# Shaping an antibody Fv against a Vibrio DUF2726 protein

A tryptophan on a lysine-rich helix marks the site on our target, a DUF2726 domain-containing protein from Vibrio. Every structure and binding outcome here is a computed prediction, with no measurement behind it.

Target: MPEHKASSHLATPNEQRFYLALKEATPSCYEIHCQVSLMALVQPVDWKNNSRTWAKRMDFVITDHQTKIVVVIELDDSTHNWKKRIKRDKYVNEVLSKHHRLVRFKSQRVYNPAEIREELGFAEELVEHPV

Starting Fv: VH: EVQLQESGPSLVKPSQTLSLTCSVTGDSDSDASRSWIRKFPGNKLEYMGYIVPNGRASYHPSLKSRISITRDTSKNQHYLQLSSVTTEDTATYYCANIFLDYWGEGTLVTVSA VL: DIVLTQSPATLSVTPGDSVSLSCRASQSVIYYLHWYQQKSHESPRLLIKYIELLESGIPSRFSGSGSGTDFTLSINSVETEDFGMYFCQQDFRSLATFGGGTKLEIK

Co-folded model of the target and the binder:
Amino acid sequence: MPEHKASSHLATPNEQRFYLALKEATPSCYEIHCQVSLMALVQPVDWKNNSRTWAKRMDFVITDHQTKIVVVIELDDSTHNWKKRIKRDKYVNEVLSKHHRLVRFKSQRVYNPAEIREELGFAEELVEHPV
Amino acid sequence: EVQLQESGPSLVKPSQTLSLTCSVTGDSDSDASRSWIRKFPGNKLEYMGYIVPNGRASYHPSLKSRISITRDTSKNQHYLQLSSVTTEDTATYYCANIFLDYWGEGTLVTVSA
Amino acid sequence: DIVLTQSPATLSVTPGDSVSLSCRASQSVIYYLHWYQQKSHESPRLLIKYIELLESGIPSRFSGSGSGTDFTLSINSVETEDFGMYFCQQDFRSLATFGGGTKLEIK
């Protein structure tokens, strides 16, 4: 049997900080999912030559309580190697944006829930009161 | 050979609702995301919003209270409604796909009393 | 939210000149910066995606460079067909924004 290691956390420390702010920004009528497979969100019509995107995971996906996809979230940063990333990521970004709402946030040390709420369009959501 | 075409009235009175239709032909992907953009006099472009296949839309913050983008995937059409228009809404309105690589011809909408 | 500032507003040149058009973002857009051309009575045309990736059918005299917040569209040896408006556009946020444009005109 090949050797394996257990992960202690689903998300990186940066993603954990964002996740906590995202929880605060997100109304209770939605669900937050981490590390969602790209193939769970889009499937190619023609399966050939798609192996380089099969392992891609999206940082966060928000759904309603019936798992209907509301928005896909990427946590991006500036890197020295952005030229190497552009061609690899172009396909993923364009396939996602064609079919889903995709919102990006810059990686930061501190995240503001109010800014996340505004960017996602949740600041103006009506509060429902089941009476 | 994707082709997009805007249709609707070219003149709208202040306080009325502007309604436009975008029809897409030559695109086998009828469930792709679609968008609306406008160009003001003076060559300023504004991305108004887009709609994804599941019917959810995202809007420019300044327009959120008065914009609606909807779609009919079976007709390969998407629609723009902008309520409470003023003369500042006079612009050429374009529909496009989400990548903004294919644009309609644009339609000039004048808001005038 | 993300403001793109283009300069100069107007650039008057003679065919054969080489030019550079500036676009500056109010905050980093990483590499999500694109360039469009719009000639009179035409719809915008995508020239360059992701800072430097030239779209199919666009002449090689067009090039893009920059990173983060500062970006440049360069045209090496302007031709008469190149006159018109040029816009930068970001889609780092889910809602795109455009720069104010640079008008390239014949001197």

Binder residues are labelled VH or VL and numbered sequentially along each chain; unlabelled residues are the target's. Each step is compared with the baseline, the best design so far.

## 1. VH 32, 50 and VL 53, 91

Q: VH A32 touches K98, VH Y50 touches R101, VL L53 touches K90, and the VL D91 backbone hydrogen-bonds to R104. What happens to affinity with VH A to T at position 32 and Y to I at 50, plus VL L to F at 53 and D to S at 91?

A: Predicted affinity drops sharply. No reliable pose emerges, so we cannot single out a culprit.

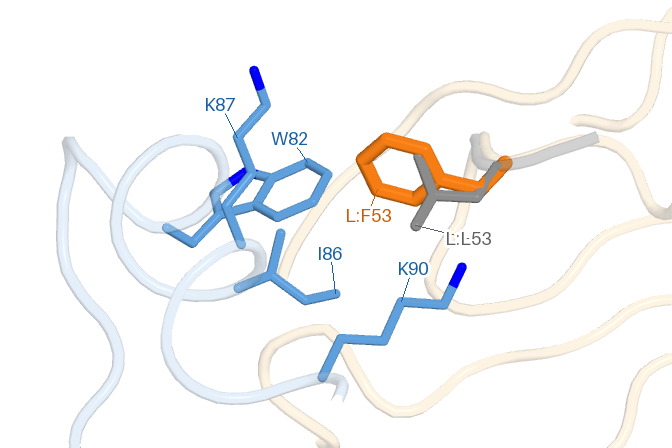
VL L to F at position 53 near I86 and K90, with old side chains gray, new ones orange and target residues blue. Dashes in these pictures mark polar contacts in a single prediction; some don't hold up in repeat predictions, and the text doesn't count them.

## 2. VH 50

Q: VH Y50, in CDR-H2, rests against R101. Is VH Y to K at position 50, alone, predicted to bind more strongly?

A: No, it is modelled as far weaker, with no dependable pose. Losing the ring and placing a positive charge beside arginine may both hurt.

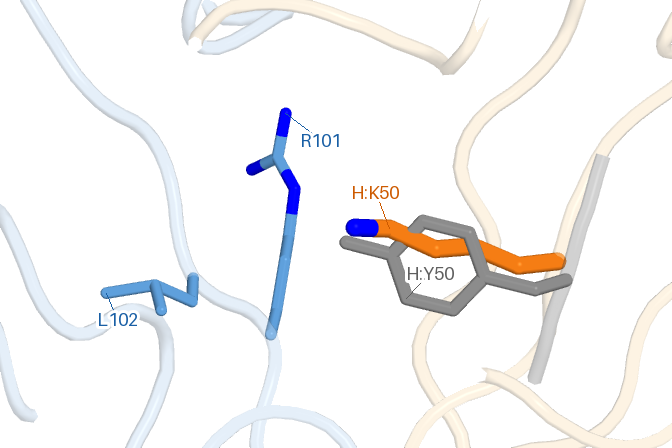
VH Y to K at position 50 near R101 and L102, overlaid on the baseline pose.

## 3. VL 30, 32, 53, 94

Q: VL I30 touches D77, VL Y32 hydrogen-bonds to N93 and R104, VL L53 meets K90, and VL S94 grazes V103 and E119. Would VL I to F at position 30, Y to H at 32, L to V at 53 and S to K at 94 improve our hit?

A: No, a large predicted setback. The complex is too uncertain to read, though disturbing the tyrosine's hydrogen bonds is one possible cause.

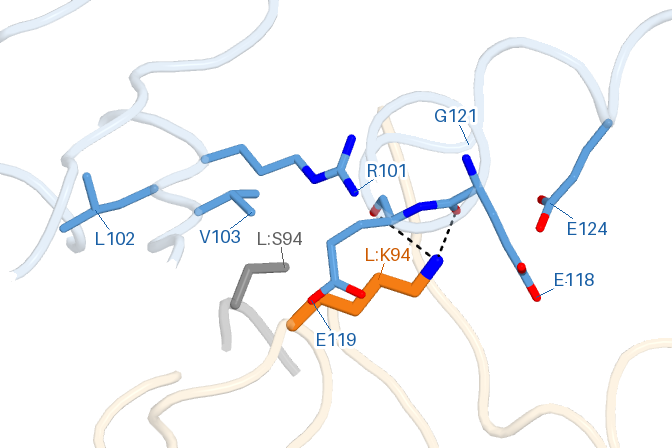
VL S to K at position 94 near R101, V103 and E119.

## 4. VH 32, 52, 98 and VL 30

Q: VH A32 meets K98, VH V52 meets H100 and R101, VH I98 meets S97, and VL I30 meets D77. Is binding better or worse with VH A to G at position 32, V to I at 52 and I to V at 98, plus VL I to H at 30?

A: Far worse, by prediction. The VH mutations look mild, but without a trustworthy pose, contacts offer no explanation.

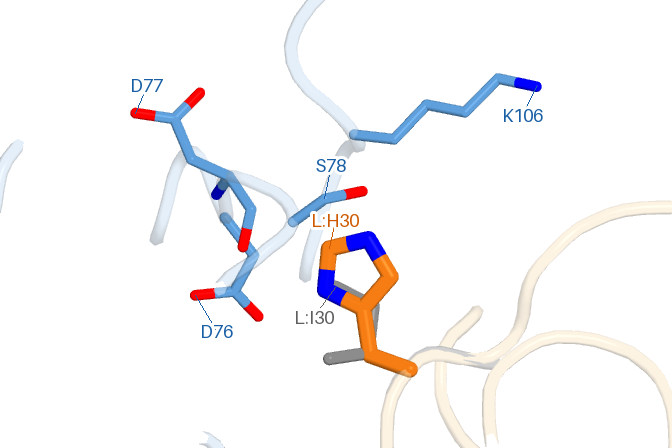
VL I to H at position 30 near D76 and D77.

## 5. VL 50

Q: VL Y50, in CDR-L2, lies against the helix at I86 and K90. How would binding shift with VL Y to H at position 50?

A: It is expected to weaken greatly, and no convincing pose remains. The smaller, more polar ring probably covers isoleucine and the lysine's hydrocarbon stem less well.

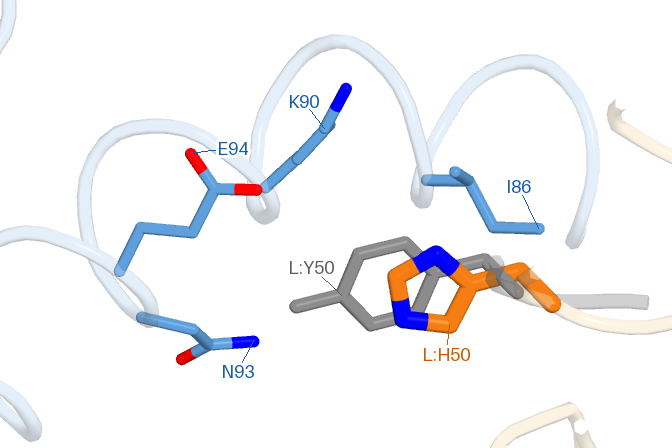
VL Y to H at position 50 near I86 and K90.

## 6. VH 56, 58, 99 and VL 94

Q: VH R56 touches V70, VH S58 hydrogen-bonds to R101, VH F99 lies on E94, S97 and K98, and VL S94 skims V103 and E119. Would VH R to F at position 56, S to V at 58 and F to H at 99, plus VL S to Q at 94, make binding worse or better?

A: Better, as modelled, and this becomes the baseline. VH H99, in CDR-H3, hydrogen-bonds to S97 and the E94 backbone. VL Q94 bonds to R101 and the E119 backbone while touching V103. VH V58 packs against R101; VH F56 finds no lasting partner. The new hydrogen bonds plausibly help, though no mutation is tested alone.

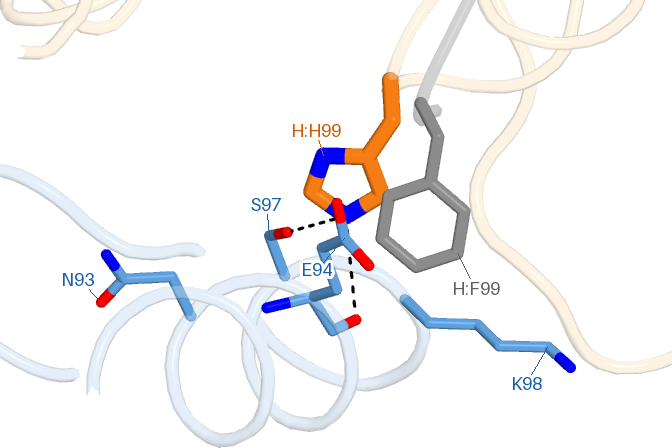
VH F to H at position 99 near E94, S97 and K98.

## 7. VH 30, 31, 56 and VL 52

Q: VH S30 and VH F56 lack stable contacts, VH D31 brushes K98 and H99, and VL E52 forms a salt bridge with K83. How does affinity respond to VH S to T at position 30, D to N at 31 and F to Y at 56, plus VL E to I at 52?

A: Computed affinity increases, and all four carry forward. VH Y56 packs against R101 and hydrogen-bonds to it and the L120 backbone. VL I52 trades the salt bridge for contact with W82, while VH T30 and VH N31 hold no steady contact. The added hydroxyl and the nonpolar packing are the likeliest contributors.

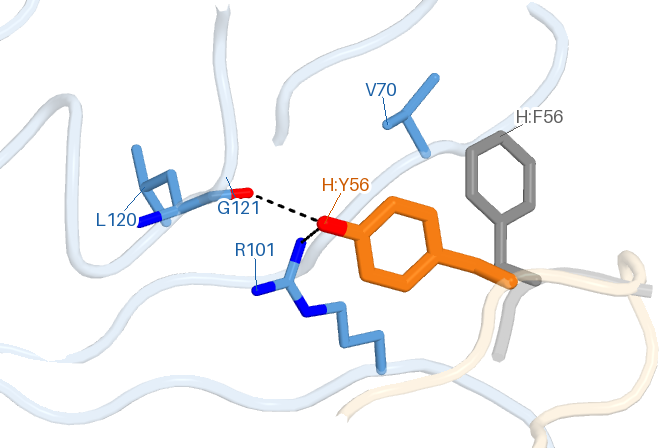
VH F to Y at position 56 near R101 and L120.

## 8. VL 30, 31, 32, 51

Q: VL I30 touches D76 and D77. VL Y31 covers W82 and I86 and bonds to D89, VL Y32 bonds to D76 and R104, and VL I51 touches W82. Do VL I to P at position 30, Y to H at 31, Y to K at 32 and I to Y at 51 tighten binding?

A: No, predicted binding is much weaker. VL H31 keeps the D89 bond but, like VL Y51, leaves W82, which VL P30 now touches. VL K32 loses both hydrogen bonds and brings positive charge near R104, probably a costly exchange.

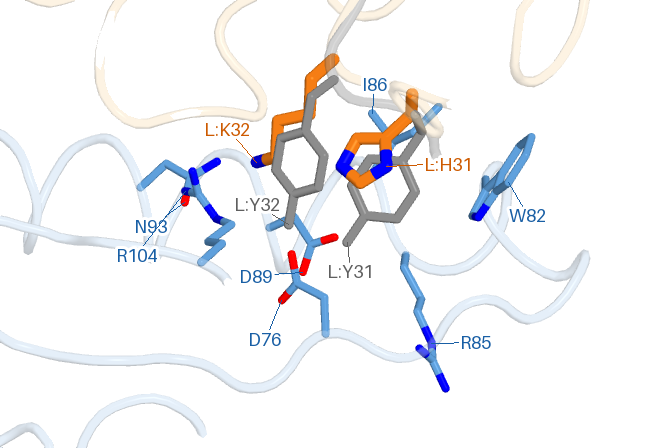
VL Y to H at position 31 and Y to K at 32 near W82, D89 and R104.

## 9. VH 32, 52, 58, 98

Q: VH A32 contacts K98, VH V52 contacts H100 and R101, VH V58 contacts R101, and VH I98 contacts S97. Would VH A to V at position 32, V to A at 52, V to H at 58 and I to V at 98 be an improvement?

A: No, the model shows a major setback. VH V32 still meets K98, but the other three only graze the target, and VH D29 and VH S33 stop packing against K98. The fit along the helix end and following loop seems to loosen.

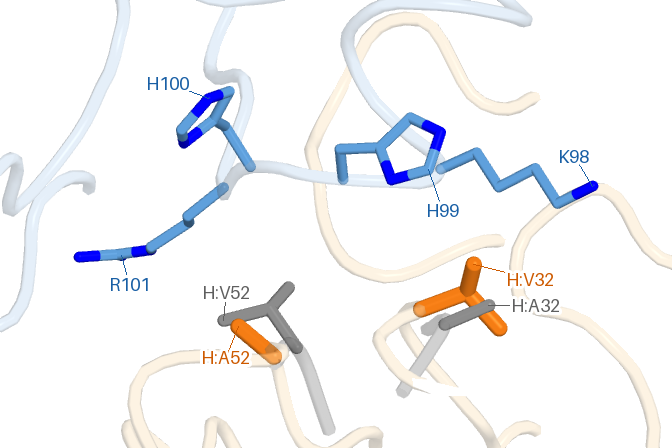
VH A to V at position 32 and V to A at 52 near K98, H100 and R101.

## 10. VH 56, 58 and VL 28, 31

Q: VH Y56 bonds to R101 and L120, VH V58 touches R101, VL S28 brushes S78 and K106, and VL Y31 spans W82, I86 and D89. Do we fare better or worse with VH Y to L at position 56 and V to L at 58, plus VL S to T at 28 and Y to V at 31?

A: Predicted binding is worse than the baseline's. VH L58 still meets R101 and VL T28 stays marginal. VL V31 keeps W82 and I86 but loses D89, and VH L56 leaves R101. Removing both tyrosines' hydrogen bonds likely accounts for the decline.

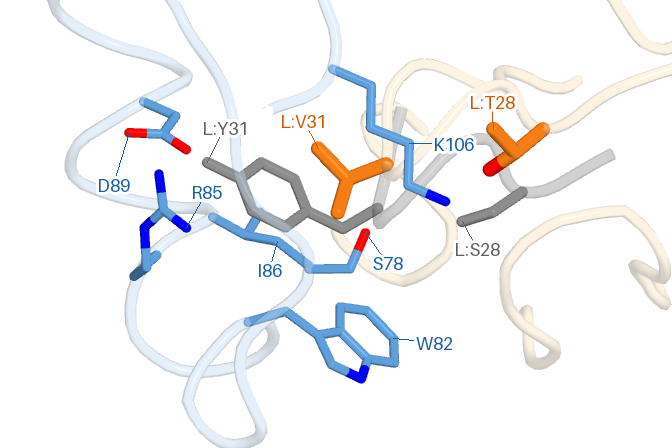
VL Y to V at position 31 and S to T at 28 near W82, D89 and K106.

## 11. VL 93

Q: VL R93, in CDR-L3, makes a salt bridge with E119. How would binding shift with just VL R to S at position 93?

A: It is predicted to strengthen, giving a new baseline. The serine has no steady contact, but VL Q94 gains a hydrogen bond to the E119 side chain, and VL Q27 and the VL S28 backbone bond to K106. Removing a bulky cation near R104 and K106 may let the neighbouring residues settle.

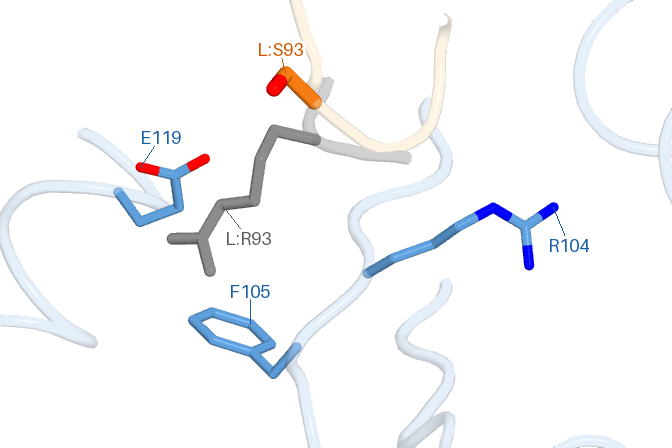
VL R to S at position 93 near R104, F105 and E119.

## 12. VH 53, 98 and VL 51, 94

Q: VH P53 touches H99, VH I98 grazes S97 and K98, VL I51 touches W82, and VL Q94 links R101, V103 and E119. Would VH P to A at position 53 and I to Q at 98, plus VL I to A at 51 and Q to S at 94, hurt or help?

A: They hurt predicted binding badly. VH A53 adds a backbone bond to H99, and VH Q98 remains peripheral. VL A51 loses W82, and VL S94 retains only E119, so these shorter side chains probably lack the necessary reach.

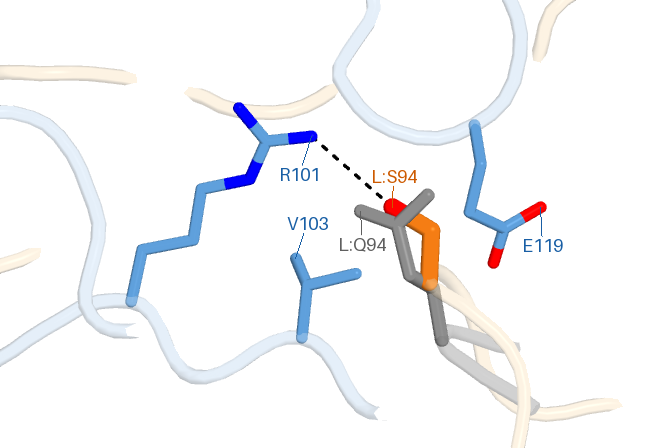
VL Q to S at position 94 near R101, V103 and E119.

## 13. VH 34, 56, 99 and VL 94

Q: VH R34 has no regular partner, VH Y56 bonds to R101, VH H99 bonds to E94 and S97, and VL Q94 bonds to R101 and E119. What is the effect of VH R to W at position 34, Y to F at 56 and H to N at 99, plus VL Q to S at 94?

A: Modelled affinity decreases. VH W34 gains no lasting contact, and VH N99 keeps E94 but loses S97 and K98. VH F56 and VL S94 each give up a hydrogen bond to R101, which suggests that packing alone serves this arginine less well.

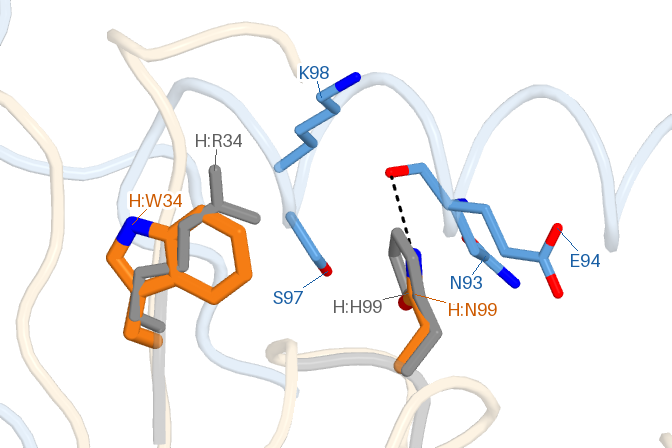
VH H to N at position 99 and R to W at 34 near E94, S97 and K98.

## 14. VH 29, 52, 53, 99

Q: VH D29 meets K98, VH V52 meets H100 and R101, VH P53 meets H99, and VH H99 bonds to E94 and S97. Is binding stronger with VH D to L at position 29, V to N at 52, P to E at 53 and H to L at 99?

A: No, it is computed to be far weaker. VH E53 bonds to target H99, but VH L29 loses contact, VH N52 hardly reaches, and VH L99 packs without hydrogen bonds. VH S33 also loses its bonds to the S97 and K98 backbone, probably freeing the helix end.

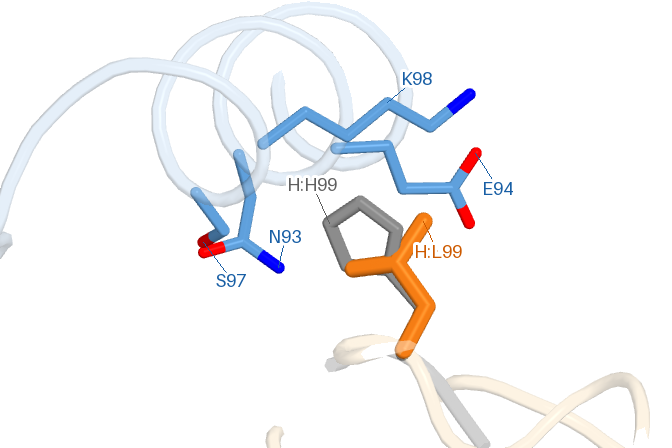
VH H to L at position 99 near E94, S97 and K98.

## 15. VH 29, 31 and VL 31, 50

Q: VH D29 touches K98, VH N31 skims K98 and H99, VL Y31 contacts W82, I86 and D89, and VL Y50 covers I86 and K90. Would VH D to S at position 29 and N to F at 31, plus VL Y to R at both 31 and 50, improve our hit?

A: No, a severe predicted setback, without a credible pose. Two arginines may suit this lysine-rich helix poorly, though histidine at VL 50 also undoes the pose, so losing that tyrosine could suffice.

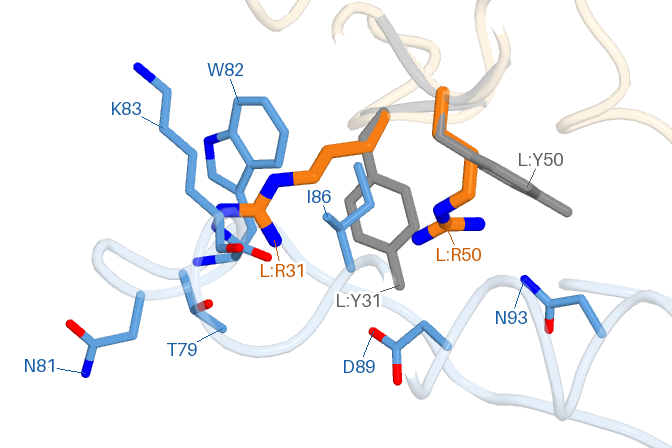
VL Y to R at positions 50 and 31 near W82, I86 and D89, overlaid on the baseline pose.

## 16. VH 50, 56 and VL 30, 53

Q: VH Y50 grazes R101 and L102, VH Y56 bonds to R101, VL I30 touches D76 and D77, and VL L53 spans I86, K87 and K90. Is binding better or worse with VH Y to M at position 50 and Y to L at 56, plus VL I to L at 30 and L to F at 53?

A: Worse, the model predicts. VH M50 makes no steady contact, VH L56 touches R101 without bonding, VL L30 exchanges D77 for S78, and VL F53 keeps only I86. Several small losses probably add up.

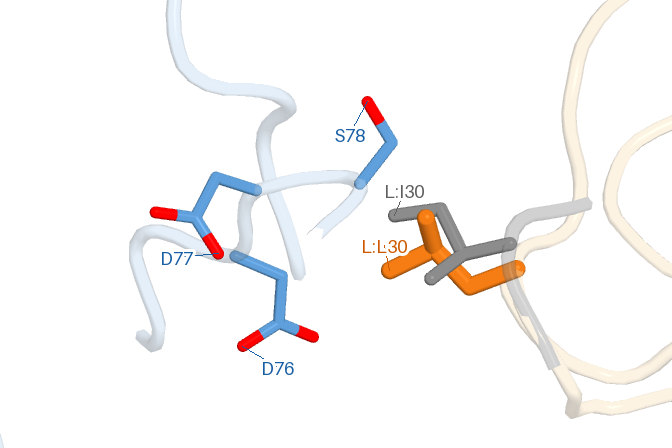
VL I to L at position 30 near D76, D77 and S78.

## What this target wants

The best design comes from step 11, includes the mutations of steps 6 and 7, and is predicted to bind far better than the start.

Final Fv: VH: EVQLQESGPSLVKPSQTLSLTCSVTGDSDTNASRSWIRKFPGNKLEYMGYIVPNGYAVYHPSLKSRISITRDTSKNQHYLQLSSVTTEDTATYYCANIHLDYWGEGTLVTVSA VL: DIVLTQSPATLSVTPGDSVSLSCRASQSVIYYLHWYQQKSHESPRLLIKYIILLESGIPSRFSGSGSGTDFTLSINSVETEDFGMYFCQQDFSQLATFGGGTKLEIK

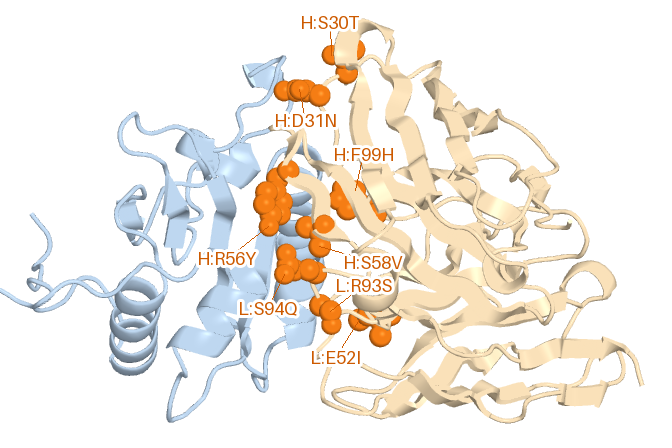
The final complex, with the target pale blue, the binder pale orange and side chains that differ from the start as orange spheres.

The predictions favor aromatic and aliphatic cover for the helix from W82 to K90: tyrosines at VL 31 and 50, with VL I51, I52 and L53. At R104 they favor VL Y32 and F92, beside a small serine at VL 93.

Elsewhere they favor side chains that both pack and hydrogen-bond: VH Y56 and VL Q94 at R101, and VH H99 at E94 and S97. VH S33 holds the backbone at the helix end, and VH V52 fits against the following loop. Most of these preferences are inferred from grouped mutations.

The models argue against adding positive charge near R101 or R104, replacing the VL tyrosines, and shortening side chains that reach W82 or R101. A salt bridge need not be preserved: two of the improving steps remove one.